Biochemist: The target is a DUF1801 domain-containing protein from a Chitinophagales bacterium.

Target sequence: MNDLDVFFHDLPRGEKEIALRLRELVLAAAPDFEEKFSYGVPYYFRHSRITCIWPASAPGGPKRGVFIGICRGHLMSNTQGLIEMGNRMQFGLIRYYDVKEIKAEPLMEILQEAIMVDDEIFRAKKIRNRSAGKRR

Starting minibinder: MDEEDRRLIRDLGQIFAEFKESGNPGQAEKFMRIIVEDYRRDHGGSKEELEEVVDILRQFIENR

The two are predicted to dock like this:
Amino acid sequence: MNDLDVFFHDLPRGEKEIALRLRELVLAAAPDFEEKFSYGVPYYFRHSRITCIWPASAPGGPKRGVFIGICRGHLMSNTQGLIEMGNRMQFGLIRYYDVKEIKAEPLMEILQEAIMVDDEIFRAKKIRNRSAGKRR
Amino acid sequence: MDEEDRRLIRDLGQIFAEFKESGNPGQAEKFMRIIVEDYRRDHGGSKEELEEVVDILRQFIENR
């Protein structure tokens, strides 16, 4: 059992069901996501940080439940109305208090859009780096 | 420090400020320590970079 599996396994019951369902959906959105700890919680990477799962028991977490973080929430369409930006510059979040609140289709749309945003920024960086003389 | 990383650290401080209960100093210190340790692990950060991470987080944790 790796460190991430232990993290999810050890979550309190009220958070565990939510977090495990979110993990399942995130990993389904991109089979090539790299799952690793960043800032004390599970983060999901492709070219950069895309999303994270942040339970209440983790430092900095919500009072109860779990949120899923969208690292570039400011670039999302948010047509689903789910992403809460608050006073943050980039990081958006969606709060869940019960596993039944997770609507898989809208969340999958958000995750897929976040993956596309990551790809677009990566492509733009490649163009800029070639112009600046940076190695590809 | 990469500007996107700076913005993320700032947003993490903002998240703590939004969710903290009554400004508990022990919770703030624990959160800050985790962020600094993870930044160091991911980036190998110089003393100056780690001090910048702390300074950013304090602005959002201590101002509440």
């Amino acid at each position: 059992m790796n460190d991430l599996d232990v993290f999810f396994h050890d979550l309190p019951r009220g958070e565990k069901e939510i977090a495990l369902r979110l993990r399942e959906l995130v990993l389904a959105a991109a089979p090539d996501f790299e799952e690793k700890f960043s800032y004390g919680v599970p983060y999901y990477f492709r070219h950069s940080r895309i999303t994270c799962i942040w339970p209440a028991s983790a430092p900095g977490g919500p009072k109860r439940g779990v949120f899923i973080g969208i690292c570039r929430g400011h670039l999302m369409s948010n047509t689903q109305g789910l992403i809460e930006m608050g006073n943050r510059m980039q990081f958006g979040l969606i709060r869940y208090y019960d596993v039944k609140e997770i609507k898989a289709e809208p969340l999958m749309e958000i995750l897929q859009e976040a993956i596309m945003v990551d790809d677009e920024i990566f492509r733009a960086k490649k163009i800029r780096n070639r112009s600046a003389g940076k190695r590809r | 420090m990469d500007e996107e990383d700076r913005r993320l650290i700032r947003d993490l401080g903002q998240i703590f400020a939004e969710f903290k209960e009554s400004g508990n100093p022990g919770q703030a210190e624990k959160f800050m320590r985790i962020i600094v340790e993870d930044y160091r692990r991911d980036h190998g950060g110089s003393k100056e970079e780690l001090e910048e991470v702390v300074d950013i987080l304090r602005q959002f944790i201590e101002n509440r």

Structural biologist: All structures and outcomes here are computed predictions, with no experimental confirmation.

Biochemist: What does K30N+H43R do? The binder's K30 only grazes target P59, and its H43 grazes target R49.

Structural biologist: Predicted binding is essentially unchanged. N30 stays peripheral, and R43 brings a positive charge near the target's R49 without an evident net cost.

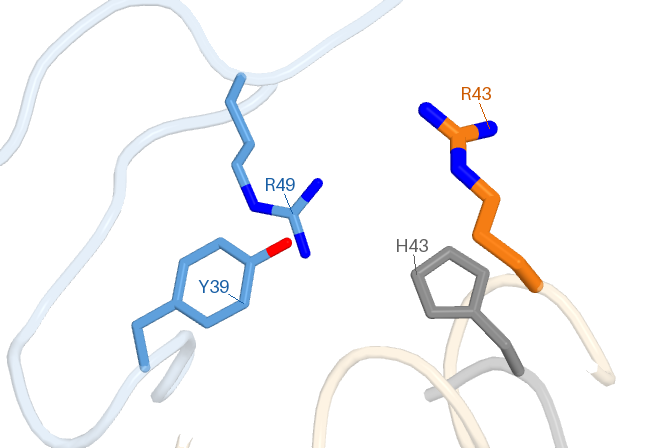
H43R near target Y39 and R49, with the old side chain gray, the new one orange and target residues blue. The close-ups each come from a single predicted structure, whose polar contacts are dashed; a bond that most other predictions lack is treated as absent in the text.

Biochemist: And K30R+D42I? Besides the peripheral K30, this replaces D42, which forms a salt bridge with target R49.

Structural biologist: It scores level with the start. R30 still only brushes target P59, while I42 rests against target S38, perhaps offsetting the lost bridge.

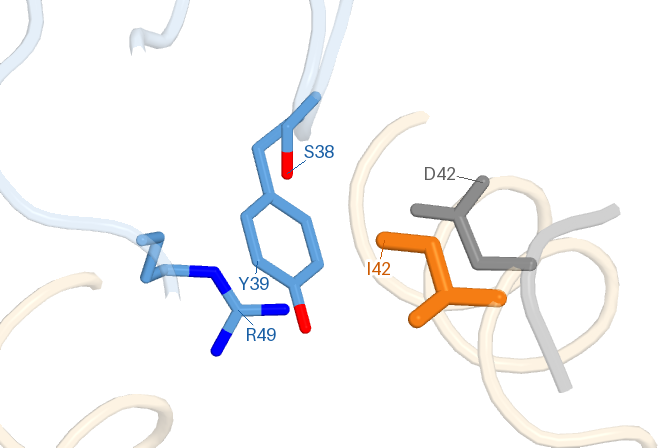
D42I with target S38, Y39 and R49.

Biochemist: What about I35V+D38T in helix 2? Both original residues touch target Y39, and D38 hydrogen-bonds to the target backbone at Y39 and G40.

Structural biologist: That is a predicted gain, making it the best design so far. Both new residues still touch Y39. T38 keeps the bond to its backbone and adds contact with target S38, though the G40 bond goes, as does binder E21's contact with target K63. Threonine may suit this spot by combining a hydroxyl with a methyl for packing, but neither change is isolated.

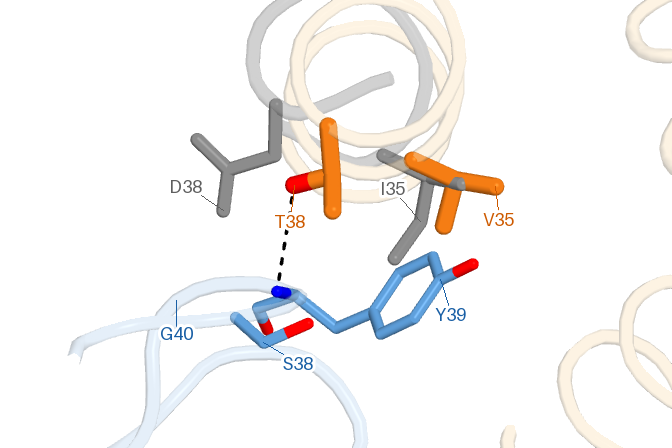
D38T and I35V with target S38, Y39 and G40.

Biochemist: On that background, D5L+F31Y? D5 pairs with target R49, and F31 lies against target W54, P59 and G60.

Structural biologist: There is no clear predicted difference. L5 makes no lasting contact, and Y31 retains P59 and G60 but not W54. An aromatic ring against that loop may be enough.

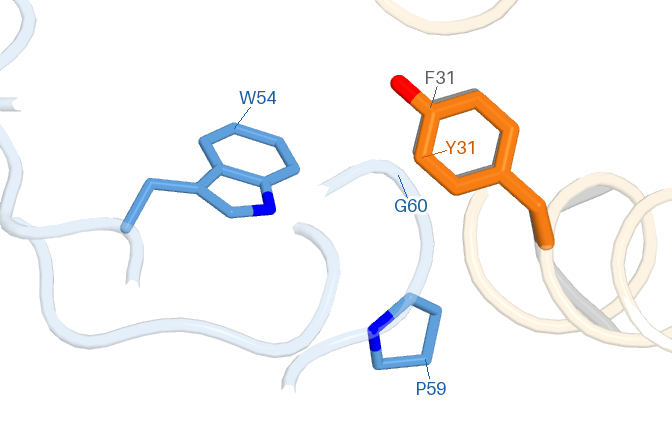
F31Y with target W54, P59 and G60.

Biochemist: How does R10M+D11R fare? R10 touches target M89, while D11 nestles against target R88, M89 and F91 and hydrogen-bonds to the backbone of M89, Q90 and F91.

Structural biologist: It scores far below the best design so far, and the binder cannot be placed reliably. Aspartate probably accepts bonds from the loop's backbone NH groups, which arginine cannot do, although R10M may contribute.

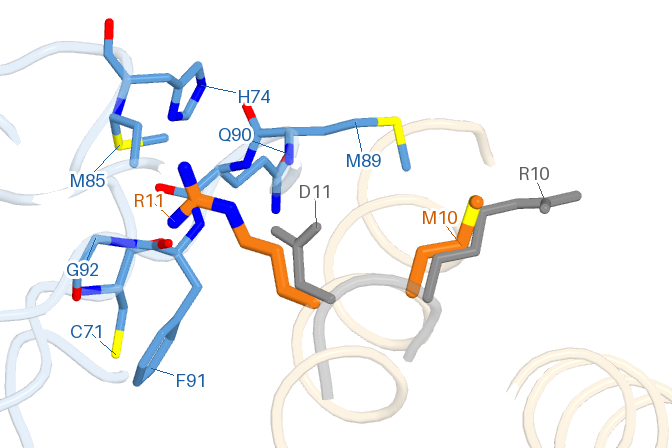
D11R and R10M laid onto the earlier design's pose, near target M89, Q90 and F91.

Biochemist: And L12M+E21D? L12 sits against target Y39 and W54; E21 now has no stable partner.

Structural biologist: The score holds steady. M12 keeps both aromatic neighbors and reaches target F91, while D22's neighbor D21 skims target K63. Extra contact need not bring a gain.

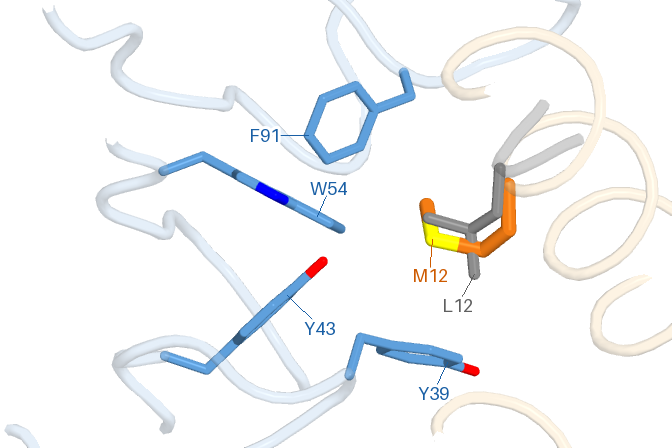
L12M among target Y39, Y43, W54 and F91.

Biochemist: What of L8I+L12G? L8 leans on target Y39 and R49, and L12 on target Y39 and W54.

Structural biologist: Predicted binding stays about the same. Yet I8 only grazes target Y39 and Q90, and G12 has no persistent contact. The contacts don't explain this tolerance.

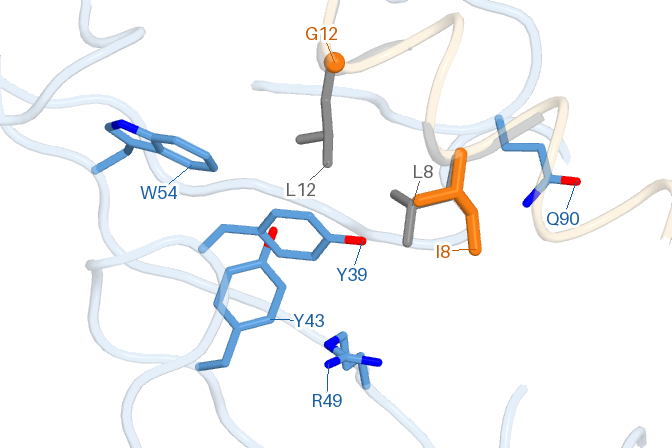
L8I and L12G with target Y39, R49, W54 and Q90.

Biochemist: Next, R7Y+F16V? R7 lies along target M89 and Q90, hydrogen-bonding to Q90, and F16 just reaches target G60.

Structural biologist: The pair is predicted to weaken binding. Y7 keeps the packing without the hydrogen bond, and V16 remains marginal. The missing bond may matter, or valine may destabilize the binder's helix.

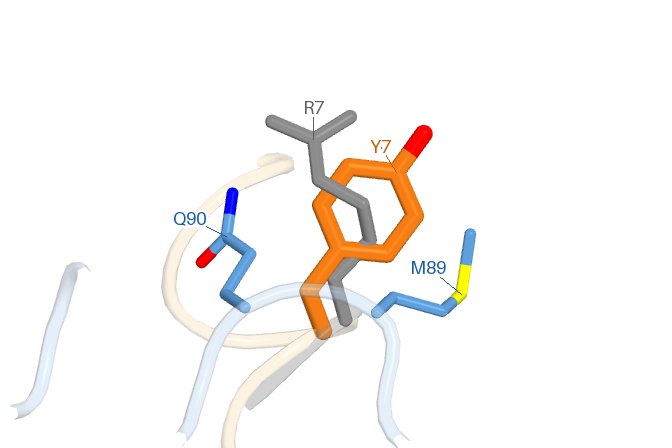
R7Y beside target M89 and Q90.

Biochemist: What happens with I9Y+F31M? I9 touches target Y39, and F31 covers target W54, P59 and G60.

Structural biologist: A large predicted loss. Y9 still meets Y39, but M31 loses G60. Elsewhere, binder Q27 gains target P59 and binder T38 loses target S38. Flexible methionine may replace a flat ring poorly, though the bulkier Y9 could also shift the fit.

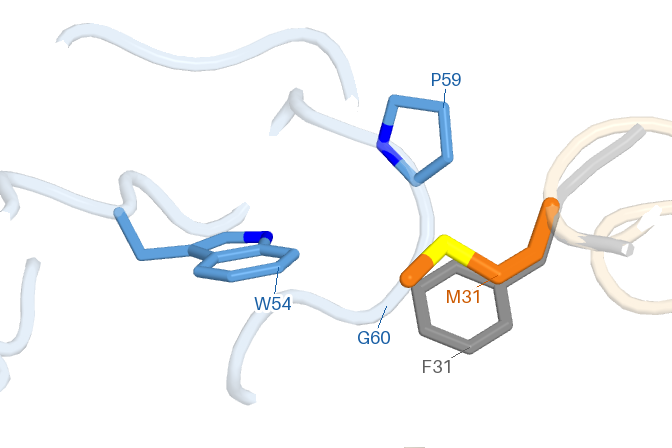
F31M with target W54, P59 and G60.

Biochemist: And F31V+D42S? That replaces the same ring, along with D42, which now only brushes target S38.

Structural biologist: This is a far poorer predicted binder. V31 reaches only target P59, and S42 has no regular partner. With tyrosine tolerated, the pattern suggests that position 31 needs a ring spanning target P59 and G60, though each variant carries a second change.

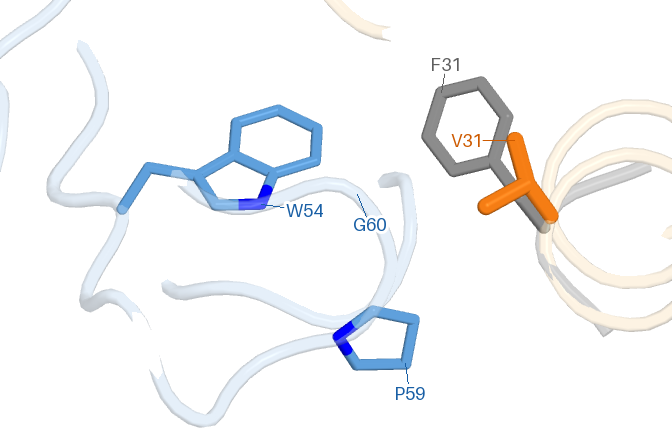
F31V with target W54, P59 and G60.

Biochemist: How about I34L+D42N? I34 contacts target Y39 and P59, and D42 has that light touch on target S38.

Structural biologist: It scores below the best design so far. L34 adds target G40 and N42 stays marginal, but binder T38 loses its bond to the Y39 backbone. Leucine's different shape may nudge the helix out of position.

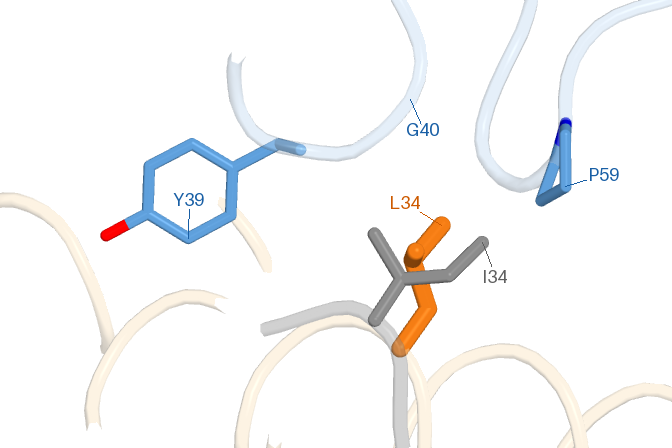
I34L with target Y39, G40 and P59.

Biochemist: What does R7H+S22D do? R7 touches target M89 and bonds to target Q90, while S22 meets target K63.

Structural biologist: It is predicted to be neutral. D22 lets go of K63, but H7 preserves both packing and hydrogen bond, so arginine's charge seems dispensable.

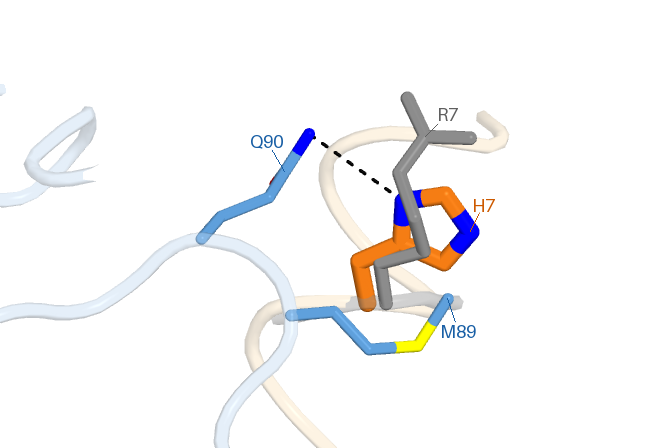
R7H beside target M89 and Q90.

Biochemist: And L8Q+E18K? L8 contacts target Y39 and R49, and E18 forms a salt bridge with target R88.

Structural biologist: The result is roughly a tie. Q8 keeps both contacts and hydrogen-bonds to Y39. K18 pairs with target E84 but approaches the target's positive R88 and R95, so gains and costs may cancel.

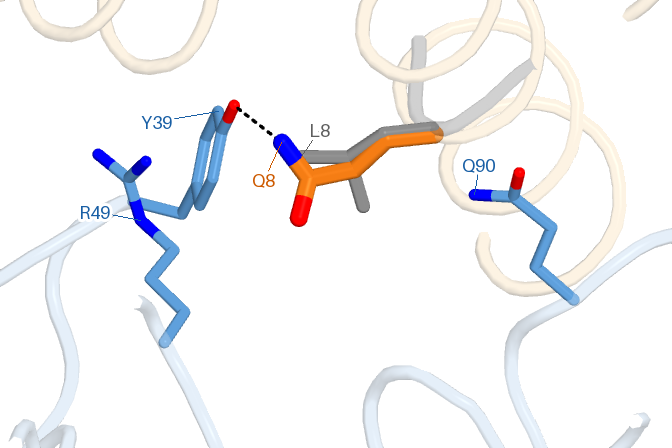
L8Q with target Y39, R49 and Q90.

Biochemist: What about E4Q+L12T? E4 has a salt bridge to target R72 and a backbone hydrogen bond with target Q90. L12 touches target Y39 and W54.

Structural biologist: That is predicted to impair binding severely. Q4 hardly reaches either partner, and T12 keeps only Y39. Since glycine is tolerated at position 12, losing E4's interactions is the likelier cause, though threonine could carry its own penalty.

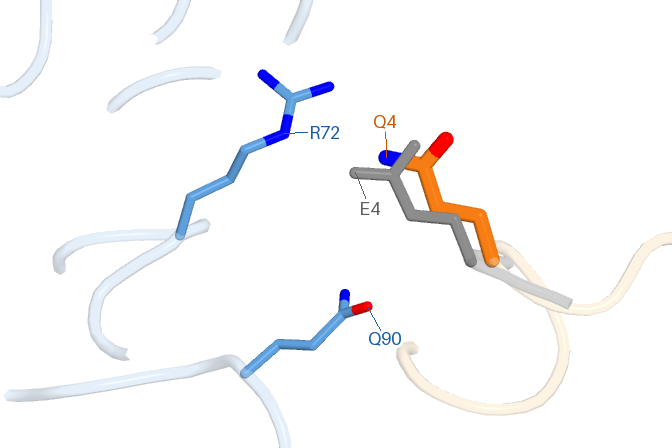
E4Q near target R72 and Q90.

Biochemist: How does L8E+D42E compare? L8 rests on target Y39 and R49, and D42 skims target S38.

Structural biologist: It is a better predicted binder and becomes the best design so far. Both glutamates form salt bridges with R49, while E8 hydrogen-bonds to Y39 and E42 to S38. Glutamate plausibly supplies both the charge and the reach for this arginine, though the two contributions can't be separated.

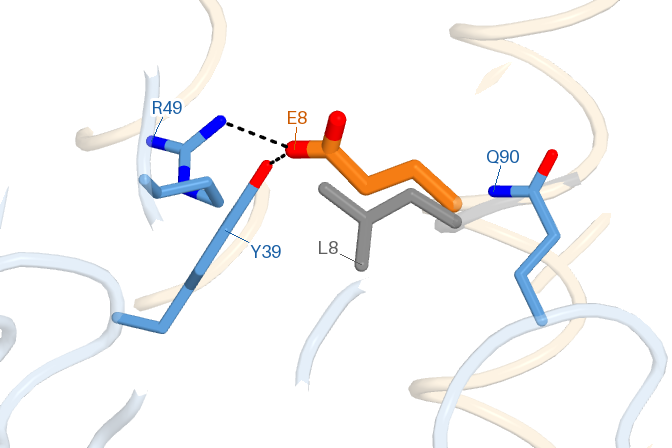
L8E with target Y39, R49 and Q90.

Biochemist: From there, K20S+H43R? K20 has no consistent target contact, and H43 lightly touches target R49.

Structural biologist: This scores above the best design so far, and both changes are kept. S20 still lacks a partner and R43 sits near the like-charged R49, so the contacts don't explain the gain. With H43R also in an earlier neutral variant, either K20S or the newly acidic surroundings might matter.

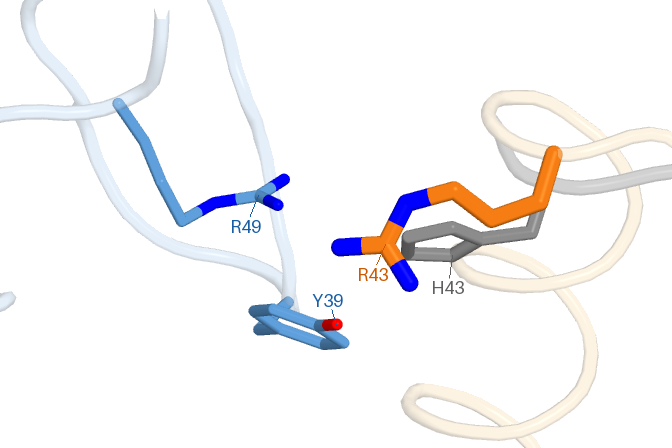
H43R near target Y39 and R49.

Biochemist: And R7S+D11W? R7 lies against target M89 and Q90, and D11 bonds to the target backbone from M89 to F91.

Structural biologist: The predicted loss is large. S7 hydrogen-bonds to Q90, but W11 touches only F91, with no backbone bonds, and binder Q14 loses target N87. This again points to the aspartate as an anchor, without isolating it.

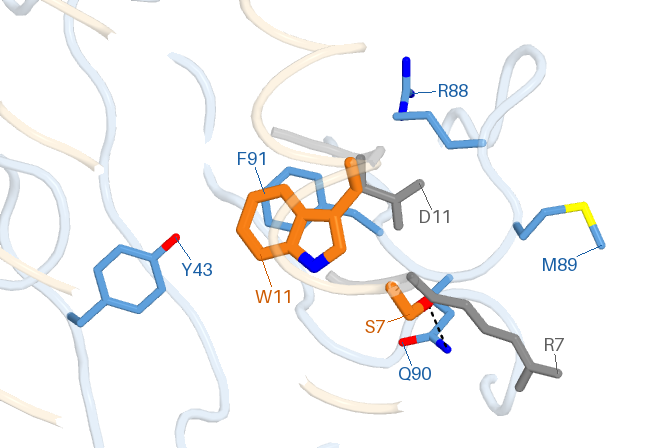
D11W and R7S with target R88, M89, Q90 and F91.

Biochemist: Which design is best overall?

Structural biologist: The one carrying L8E+K20S+I35V+D38T+D42E+H43R, which scores far above the start and has a confidently predicted interface.

Final sequence: MDEEDRREIRDLGQIFAEFSESGNPGQAEKFMRIVVETYRRERGGSKEELEEVVDILRQFIENR

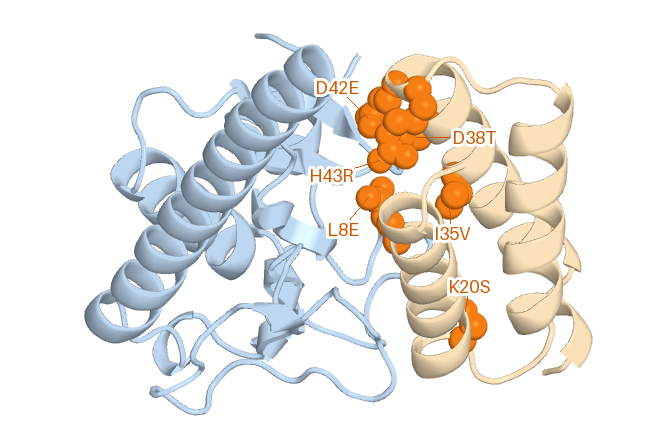
The final complex, with the target pale blue, the binder pale orange and side chains that differ from the start as orange spheres.

Biochemist: So what does this target want from a binder?

Structural biologist: As far as paired changes reveal, the predictions favor aspartate at binder position 11 for the target's M89 to F91 backbone, and an aromatic ring at 31 against target P59 and G60. They favor glutamates at 4, facing target R72, and at 8 and 42, facing target R49. Around target Y39, they favor the binder's I34, V35 and hydrogen-bonding T38. Binder I15 and F19 cover a hydrophobic patch around target F67, though no variant tests them.

Binder positions 12 and 30 appear more forgiving, and 7 accepts histidine. The changes to avoid, by these predictions, are bulky residues at 11, nonaromatic ones at 31, loss of the charge at 4, and anything that pulls T38 off the target backbone.